Biochemist: The target is subunit IIA of a Lactobacillus PTS sugar transporter, and the design is a 70-residue minibinder.

Target sequence: MAKFTKNDIQLKVEASDCFDAIQKSADLLIASNAITENYVKEIFATYKKFGPYFVIAPGIALAHSRPSKSVRHKAISLITLKSPINFGNKENDPVFIVCVIASTNGNDHIALLKQLGQFLGIRNNIEFLKRAEGQKDVCKIVTLLNKKWEE

Starting binder: MTLEERLKKIKEKFPGFDPDDSPFSDETYSGVFSSLAAQVGDSDEDDKIEKVFKLFVKFLDELEKAYKEQ

Predicted starting complex, target first:
């Protein structure tokens, strides 16, 4: 599991399009030295190859690529968007939550996706993310993301 | 059971999963993500989010178990 800090979360972010939204979420992990810019290029390459498949559910994008040498250590970032953005996914657009998931190996890749999925699979957490703003709410999100889920 | 047999059983529950692909590949997650909404069916948006992620976590659990028993 990853240990989240306040630096991994940013709320009500303005972004001009889906690539800008992904970049801004990834910038949190570049700033923490978890990934390089090459990992962001790998995510964009995956988008080009497969389309916006990572818009997994209404409003939620889990931007990722396979485990990569462009990842220095496993990490997740989460941003919410001030205004929802279309990623090109007919079923699930528009997007308001953009996570970037970065891993160095397959076991960590599965574990990170599961940690995030357990958090996002709770209705109250989604309702909270829709309204969350400010540093107090960032702290709450960090606490919830670091919680051990027993299901 | 063999790993191959365990992965085929996962495919029965998760049609977007191709057991011939690496479980760590972009192909695997592209296939699975694309199929989850269809498996959930029509629901209100918040209910759909919850159901999609519950299924996704179940898929990841099944995948971990299949590789652990090897």
């Amino acid at each position: 599991m990853a240990k989240f800090t306040k630096n991994d979360i940013q709320l009500k972010v303005e972004a001009s399009d889906c690539f800008d939204a992904i970049q801004k979420s990834a910038d949190l992990l570049i700033a923490s030295n978890a990934i390089t810019e090459n990992y962001v290029k790998e995510i964009f390459a995956t988008y080009k190859k497969f389309g916006p498949y990572f818009v997994i559910a209404p409003g939620i994008a889990l931007a990722h690529s396979r485990p990569s040498k462009s990842v220095r250590h496993k990490a997740i970032s989460l941003i919410t968007l001030k205004s929802p953005i279309n990623f090109g996914n007919k079923e699930n657009d528009p997007v308001f939550i953009v996570c970037v998931i970065a891993s160095t190996n397959g076991n960590d890749h599965i574990a990170l996706l599961k940690q995030l999925g357990q958090f996002l699979g709770i209705r109250n957490n989604i309702e909270f993310l829709k309204r969350a703003e400010g540093q107090k709410d960032v702290c709450k999100i960090v606490t919830l993301l670091n919680k051990k889920w027993e299901e | 059971m063999t790993l191959e047999e365990r992965l085929k059983k996962i495919k029965e529950k998760f049609p977007g999963f191709d057991p011939d692909d690496s479980p760590f590949s972009d192909e695997t997650y592209s296939g699975v993500f694309s199929s989850l909404a269809a498996q959930v069916g029509d629901s209100d948006e918040d209910d759909k989010i919850e159901k999609v992620f519950k299924l996704f976590v179940k898929f990841l659990d099944e995948l971990e178990k299949a590789y652990k028993e090897q």

Where do they meet?

Structural biologist: The structures and binding effects here are all predictions, with nothing measured. The site is a hydrophobic patch around target I56, I60, L62 and L113, bordered by basic K49, R66, K114, R123 and K130. The binder covers it with helix 2, which carries F33, and helix 3, which carries F53, F56 and L60.

Biochemist: With that design as the current lead, what does the binder mutant K48H/L60R do?

Structural biologist: It is expected to reduce affinity sharply. In helix 3, K48 rests on target P58, and L60 lies against target I110, L113 and K114. Arginine may be ill-suited to that greasy spot beside a lysine, but the mutant has no reliable pose to show it.

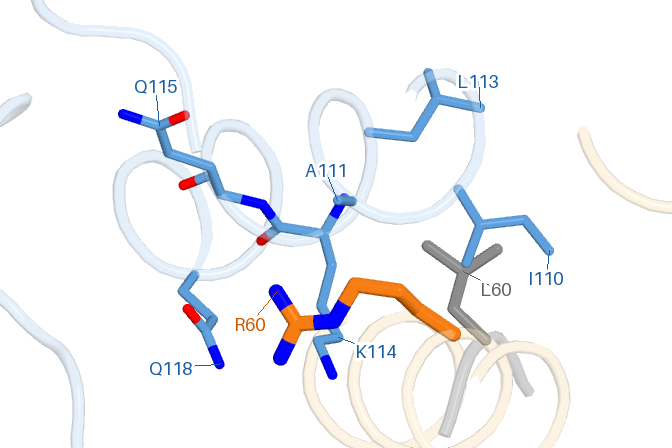
L60R, laid onto the earlier design's pose near target I110, L113 and K114, with the old side chain gray, the new orange and target residues blue. Here and below, any dashes link polar atoms that lie close in one sampled model; some don't hold up in repeat predictions, and the text doesn't count them.

Biochemist: What about E45D/I49P, early in helix 3?

Structural biologist: Predicted affinity is essentially unchanged, so the current lead stays. The shorter D45 lets go of target P58, while proline at 49 keeps P58 but loses target I60 and I126. Proline may be tolerated because a helix's first turn needs fewer backbone hydrogen bond donors.

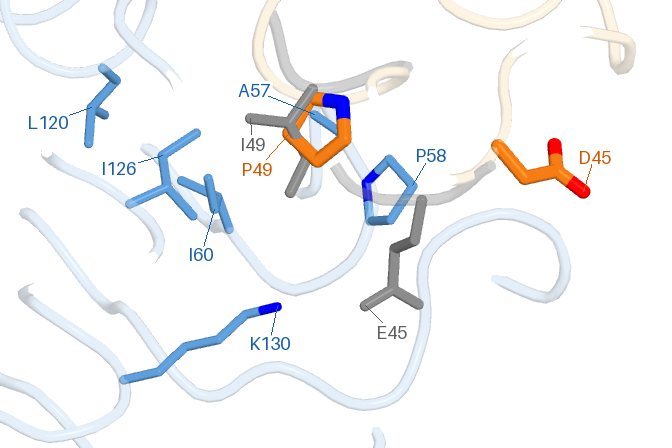
E45D/I49P near target P58, I60 and I126.

Biochemist: And I49V/F56Y in the same helix?

Structural biologist: That pair is computed to be unfavorable. V49 keeps isoleucine's partners and adds target A57, and Y56 still meets target I56 and L113, though binder F33 loses target L62. Burying a tyrosine hydroxyl could be costly, but the contacts do not settle the cause.

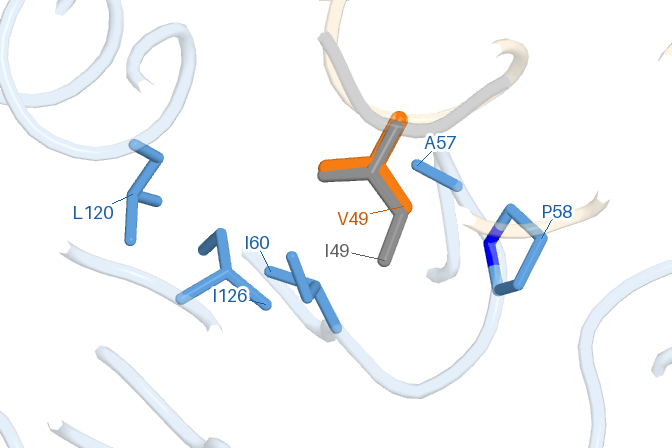
I49V near target A57, P58, I60 and I126.

Biochemist: How does D46F/K48F fare?

Structural biologist: A large reduction in affinity is expected. F48 stays against target P58. F46 spreads over target R123, I126, E127 and K130, giving up aspartate's salt bridge to K130, and binder D26 loses its bridge to target R66. The added bulk seems a poor trade on this charged rim.

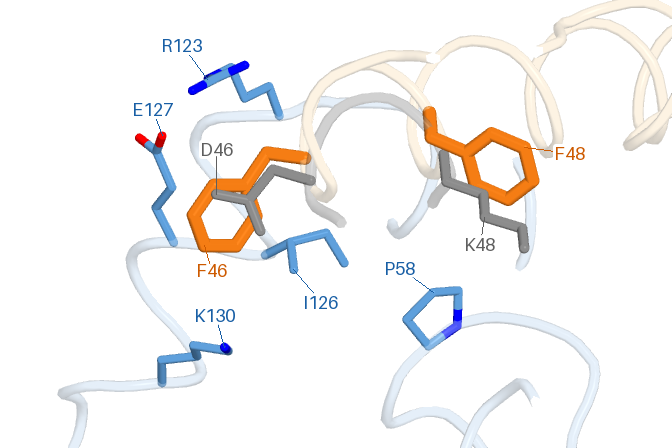
D46F/K48F near target P58, R123, I126 and K130.

Biochemist: What happens with F33K/V57R, one edit in each helix?

Structural biologist: It is expected to reduce affinity. F33 nestles among target Y53, F54, I56, L62 and H64. Lysine hydrogen bonds to H64 and the L62 backbone, but loses F54 and the ring's broad nonpolar surface. R57 gives up valine's contact with target G117 and brings positive charge near target K114. Either edit could be responsible.

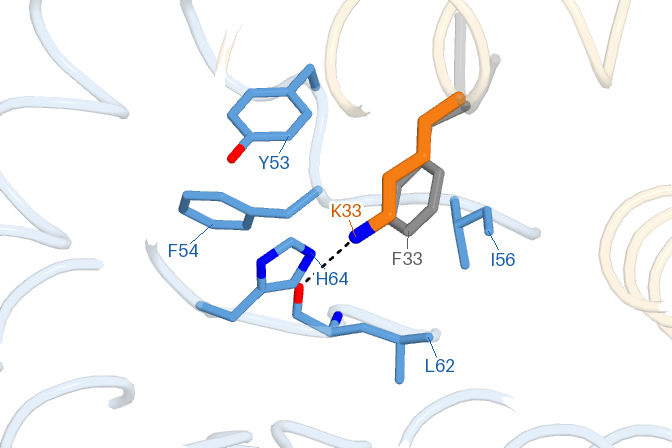
F33K among target Y53, F54, I56, L62 and H64.

Biochemist: And E27R in helix 2, with D44Y in a loop?

Structural biologist: The mutant is computed to be unfavorable. Reversing the charge at 27 removes a salt bridge to target K49, a plausible cost, although arginine lies against target F50 and Y53. D44 only grazes target R123, and tyrosine finds no steady partner.

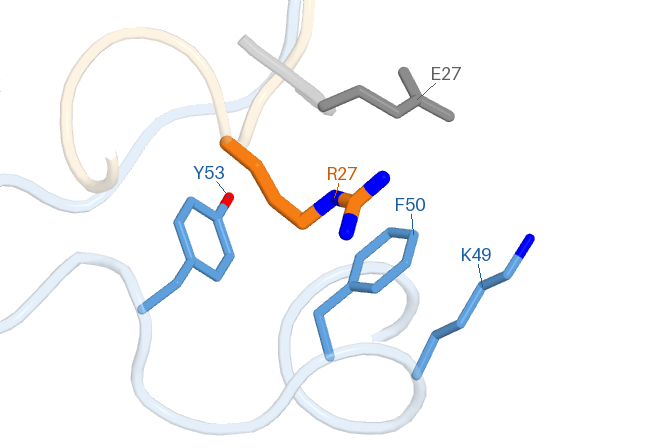
E27R near target K49, F50 and Y53.

Biochemist: What does F53L/K54Y do in helix 3?

Structural biologist: Little change in affinity is expected. Leucine keeps target I56, L120 and G121 but loses I60, L62 and G117, so a smaller hydrophobe apparently suffices. Y54 loses lysine's faint touch on target G121. The current lead stands.

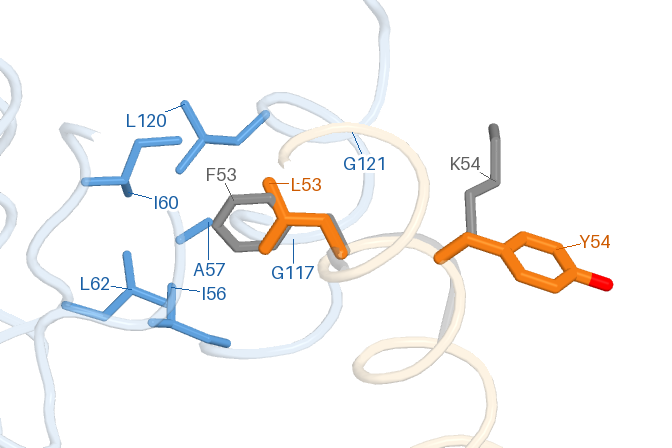
F53L/K54Y near target I56, L62, L120 and G121.

Biochemist: How about E50Q/L63I, also in helix 3?

Structural biologist: This is expected to enhance affinity, and both edits are carried into the current lead. Glutamine replaces a salt bridge to target R123 with a hydrogen bond and packing, while I63 draws back from target I110. Binder D26 switches a hydrogen bond from target T46 to S65. Neutralizing 50 might ease charge crowding beside binder D46 and D47, but neither edit appears alone.

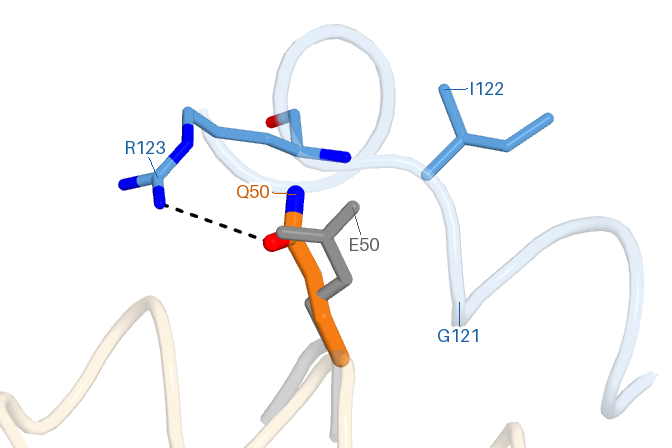
E50Q beside target G121, I122 and R123.

Biochemist: On that background, what does D26A/D46F give?

Structural biologist: An expected reduction in affinity. In helix 2, alanine keeps target F50 but cannot make aspartate's hydrogen bonds to target S65 and the R66 backbone. F46 forfeits salt bridges to target R123 and K130, and binder D47 loses R123 too. Both edits remove polar pairing, which may explain the cost.

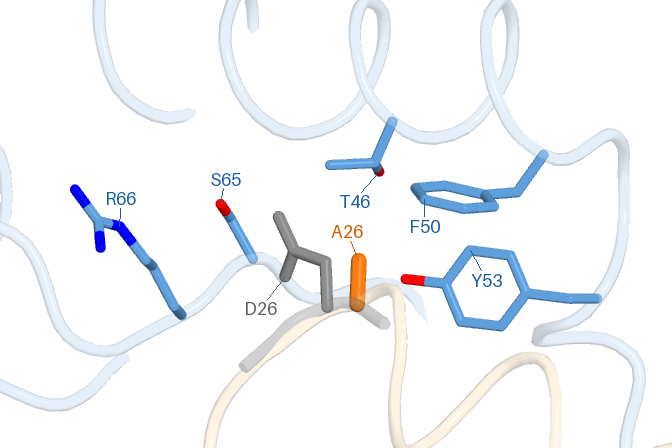
D26A near target T46, F50, S65 and R66.

Biochemist: And S25I in a loop, with E64K in helix 3?

Structural biologist: That is computed to be strongly unfavorable. Either residue at 25 only brushes target R66. K64 loses glutamate's salt bridge to target K114 and most of its contact with I110, and binder D26 shifts away from target S65 and R66. Repulsion from K114 may contribute.

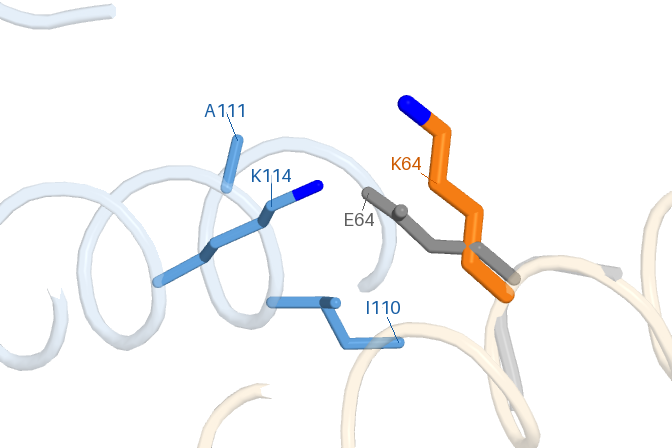
E64K near target I110, A111 and K114.

Biochemist: What is the result for A37M/E45D?

Structural biologist: Affinity is expected to fall steeply. In helix 2, A37 skims target E91, whereas methionine reaches target P58, which D45 again releases. Binder D26 loses target F50 and its hydrogen bond to S65. Since E45D appeared in a neutral mutant, methionine's bulk is the likelier cause, though the background differs.

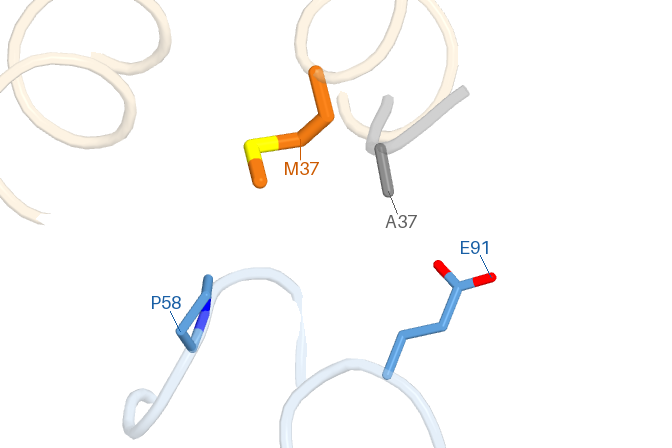
A37M near target P58 and E91.

Biochemist: What about F24Q, in the loop before helix 2, with I49Y?

Structural biologist: They are computed to be very unfavorable, and the binder shifts on the target. Residue 24 leaves target P67, G106 and I110 for F50. Y49 meets target A57 and P58 but loses I60 and I126. Proline loses those too without evident cost, so the ring's size may matter more.

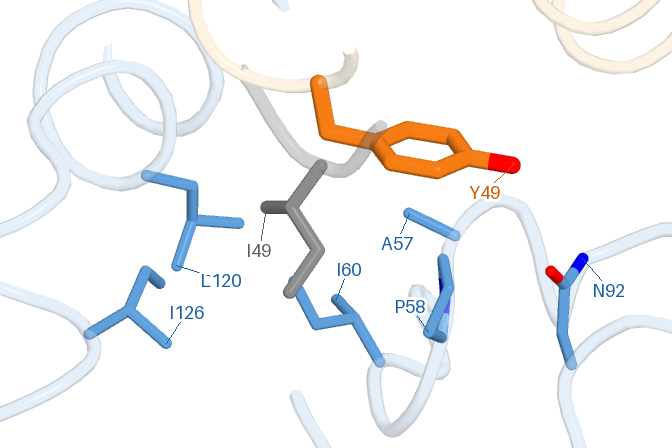
I49Y near target A57, P58, I60 and I126.

Biochemist: And A37P/D46N?

Structural biologist: The pair is computed to be about neutral and is not kept. Proline, like alanine, hardly reaches target E91. N46 stays against target R123 and loses the salt bridges to R123 and K130, but also the like-charge approach to target E127. Those effects may cancel.

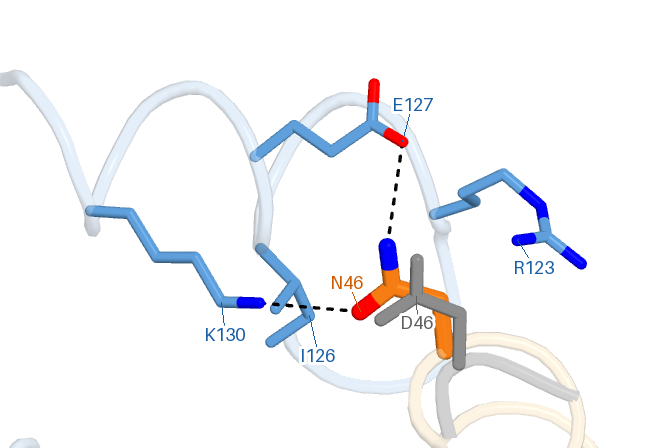
D46N near target R123, E127 and K130.

Biochemist: How does E27D/E45I compare?

Structural biologist: It is expected to reduce affinity. D27 keeps target F50 but loses the salt bridge to K49, presumably because it is shorter. I45 touches target P58 as glutamate does. Both mutants that break the K49 bridge fare worse, which suggests it matters.

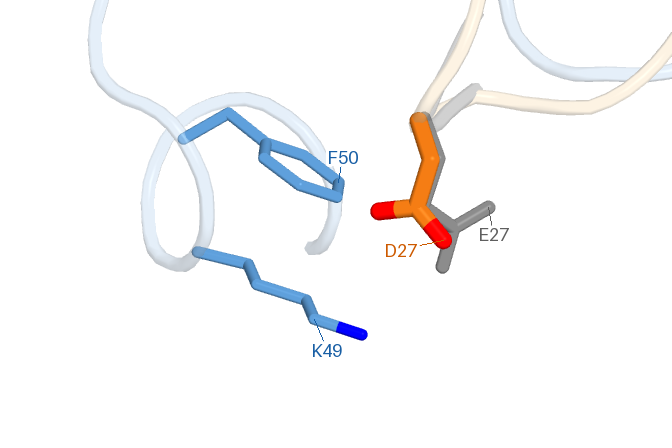
E27D near target K49 and F50.

Biochemist: What does F24D/E45K do?

Structural biologist: It is computed to be favorable, and both edits join the current lead. D24 keeps target P67 and G106 and exchanges I110 for H109. K45 only grazes target P58, and binder D26 regains its hydrogen bond to target T46. Aspartate may suit the neighboring histidine, but the gain cannot be assigned to either edit.

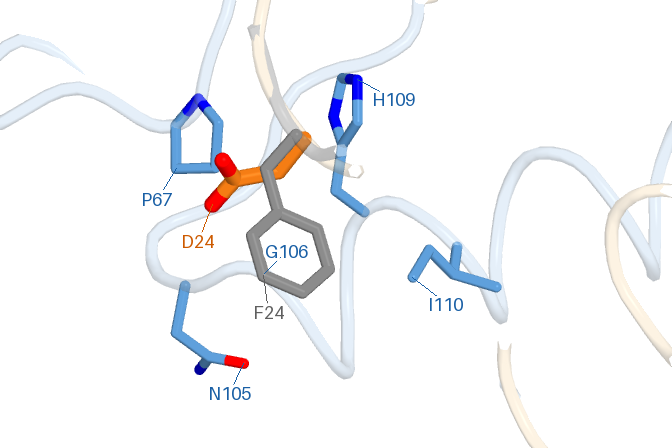
F24D near target P67, G106, H109 and I110.

Biochemist: And S30V/E64F?

Structural biologist: No real change in affinity is expected, so the current lead holds. In helix 2, valine meets target F50 and Y53 as serine does. F64 gives up target I110 and the K114 salt bridge. That bridge thus looks dispensable, and any harm from E64K more likely comes from adding positive charge.

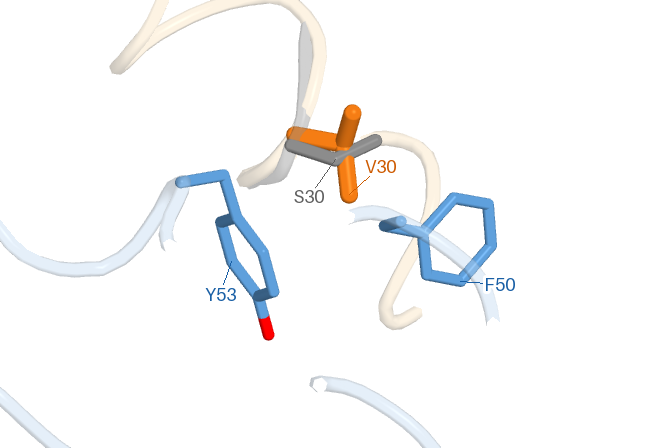
S30V against target F50 and Y53.

Biochemist: Which design comes out best overall?

Structural biologist: The one carrying F24D/E45K/E50Q/L63I. It has a confidently modelled interface and is expected to enhance affinity over the start.

Final binder: MTLEERLKKIKEKFPGFDPDDSPDSDETYSGVFSSLAAQVGDSDKDDKIQKVFKLFVKFLDEIEKAYKEQ

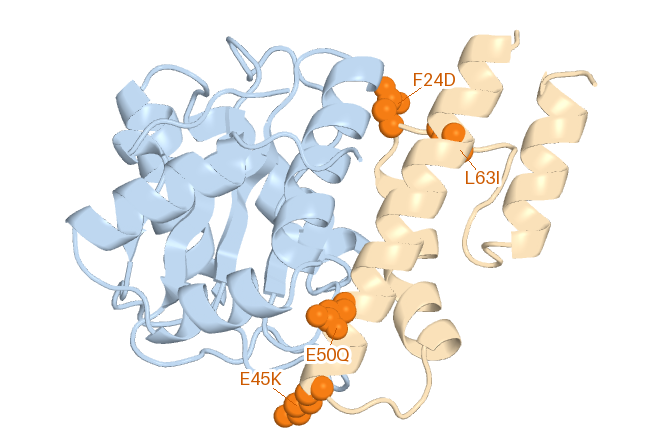
The final complex, target pale blue and binder pale orange, with side chains that differ from the start as orange spheres.

Biochemist: So what does this target want from a binder?

Structural biologist: Edits come in pairs, so single-position lessons are inferences. The predictions favor a hydrophobic center, with binder F33, F56, V57 and L60 covering the surface around target I56, L62, L113 and G117. Position 53 accepts phenylalanine or leucine, and 49 isoleucine or proline.

At the rim, they favor aspartate at binder 26 for target T46, S65 and R66, and glutamate at 27 to reach target K49. Facing target R123, 46 accepts aspartate or asparagine, and neutral glutamine serves at 50. D24 with K45, and Q50 with I63, are favored as pairs.

They argue against positive charge in the hydrophobic center or beside target K114, and against bulky residues such as methionine at binder 37, phenylalanine at 46 and tyrosine at 49.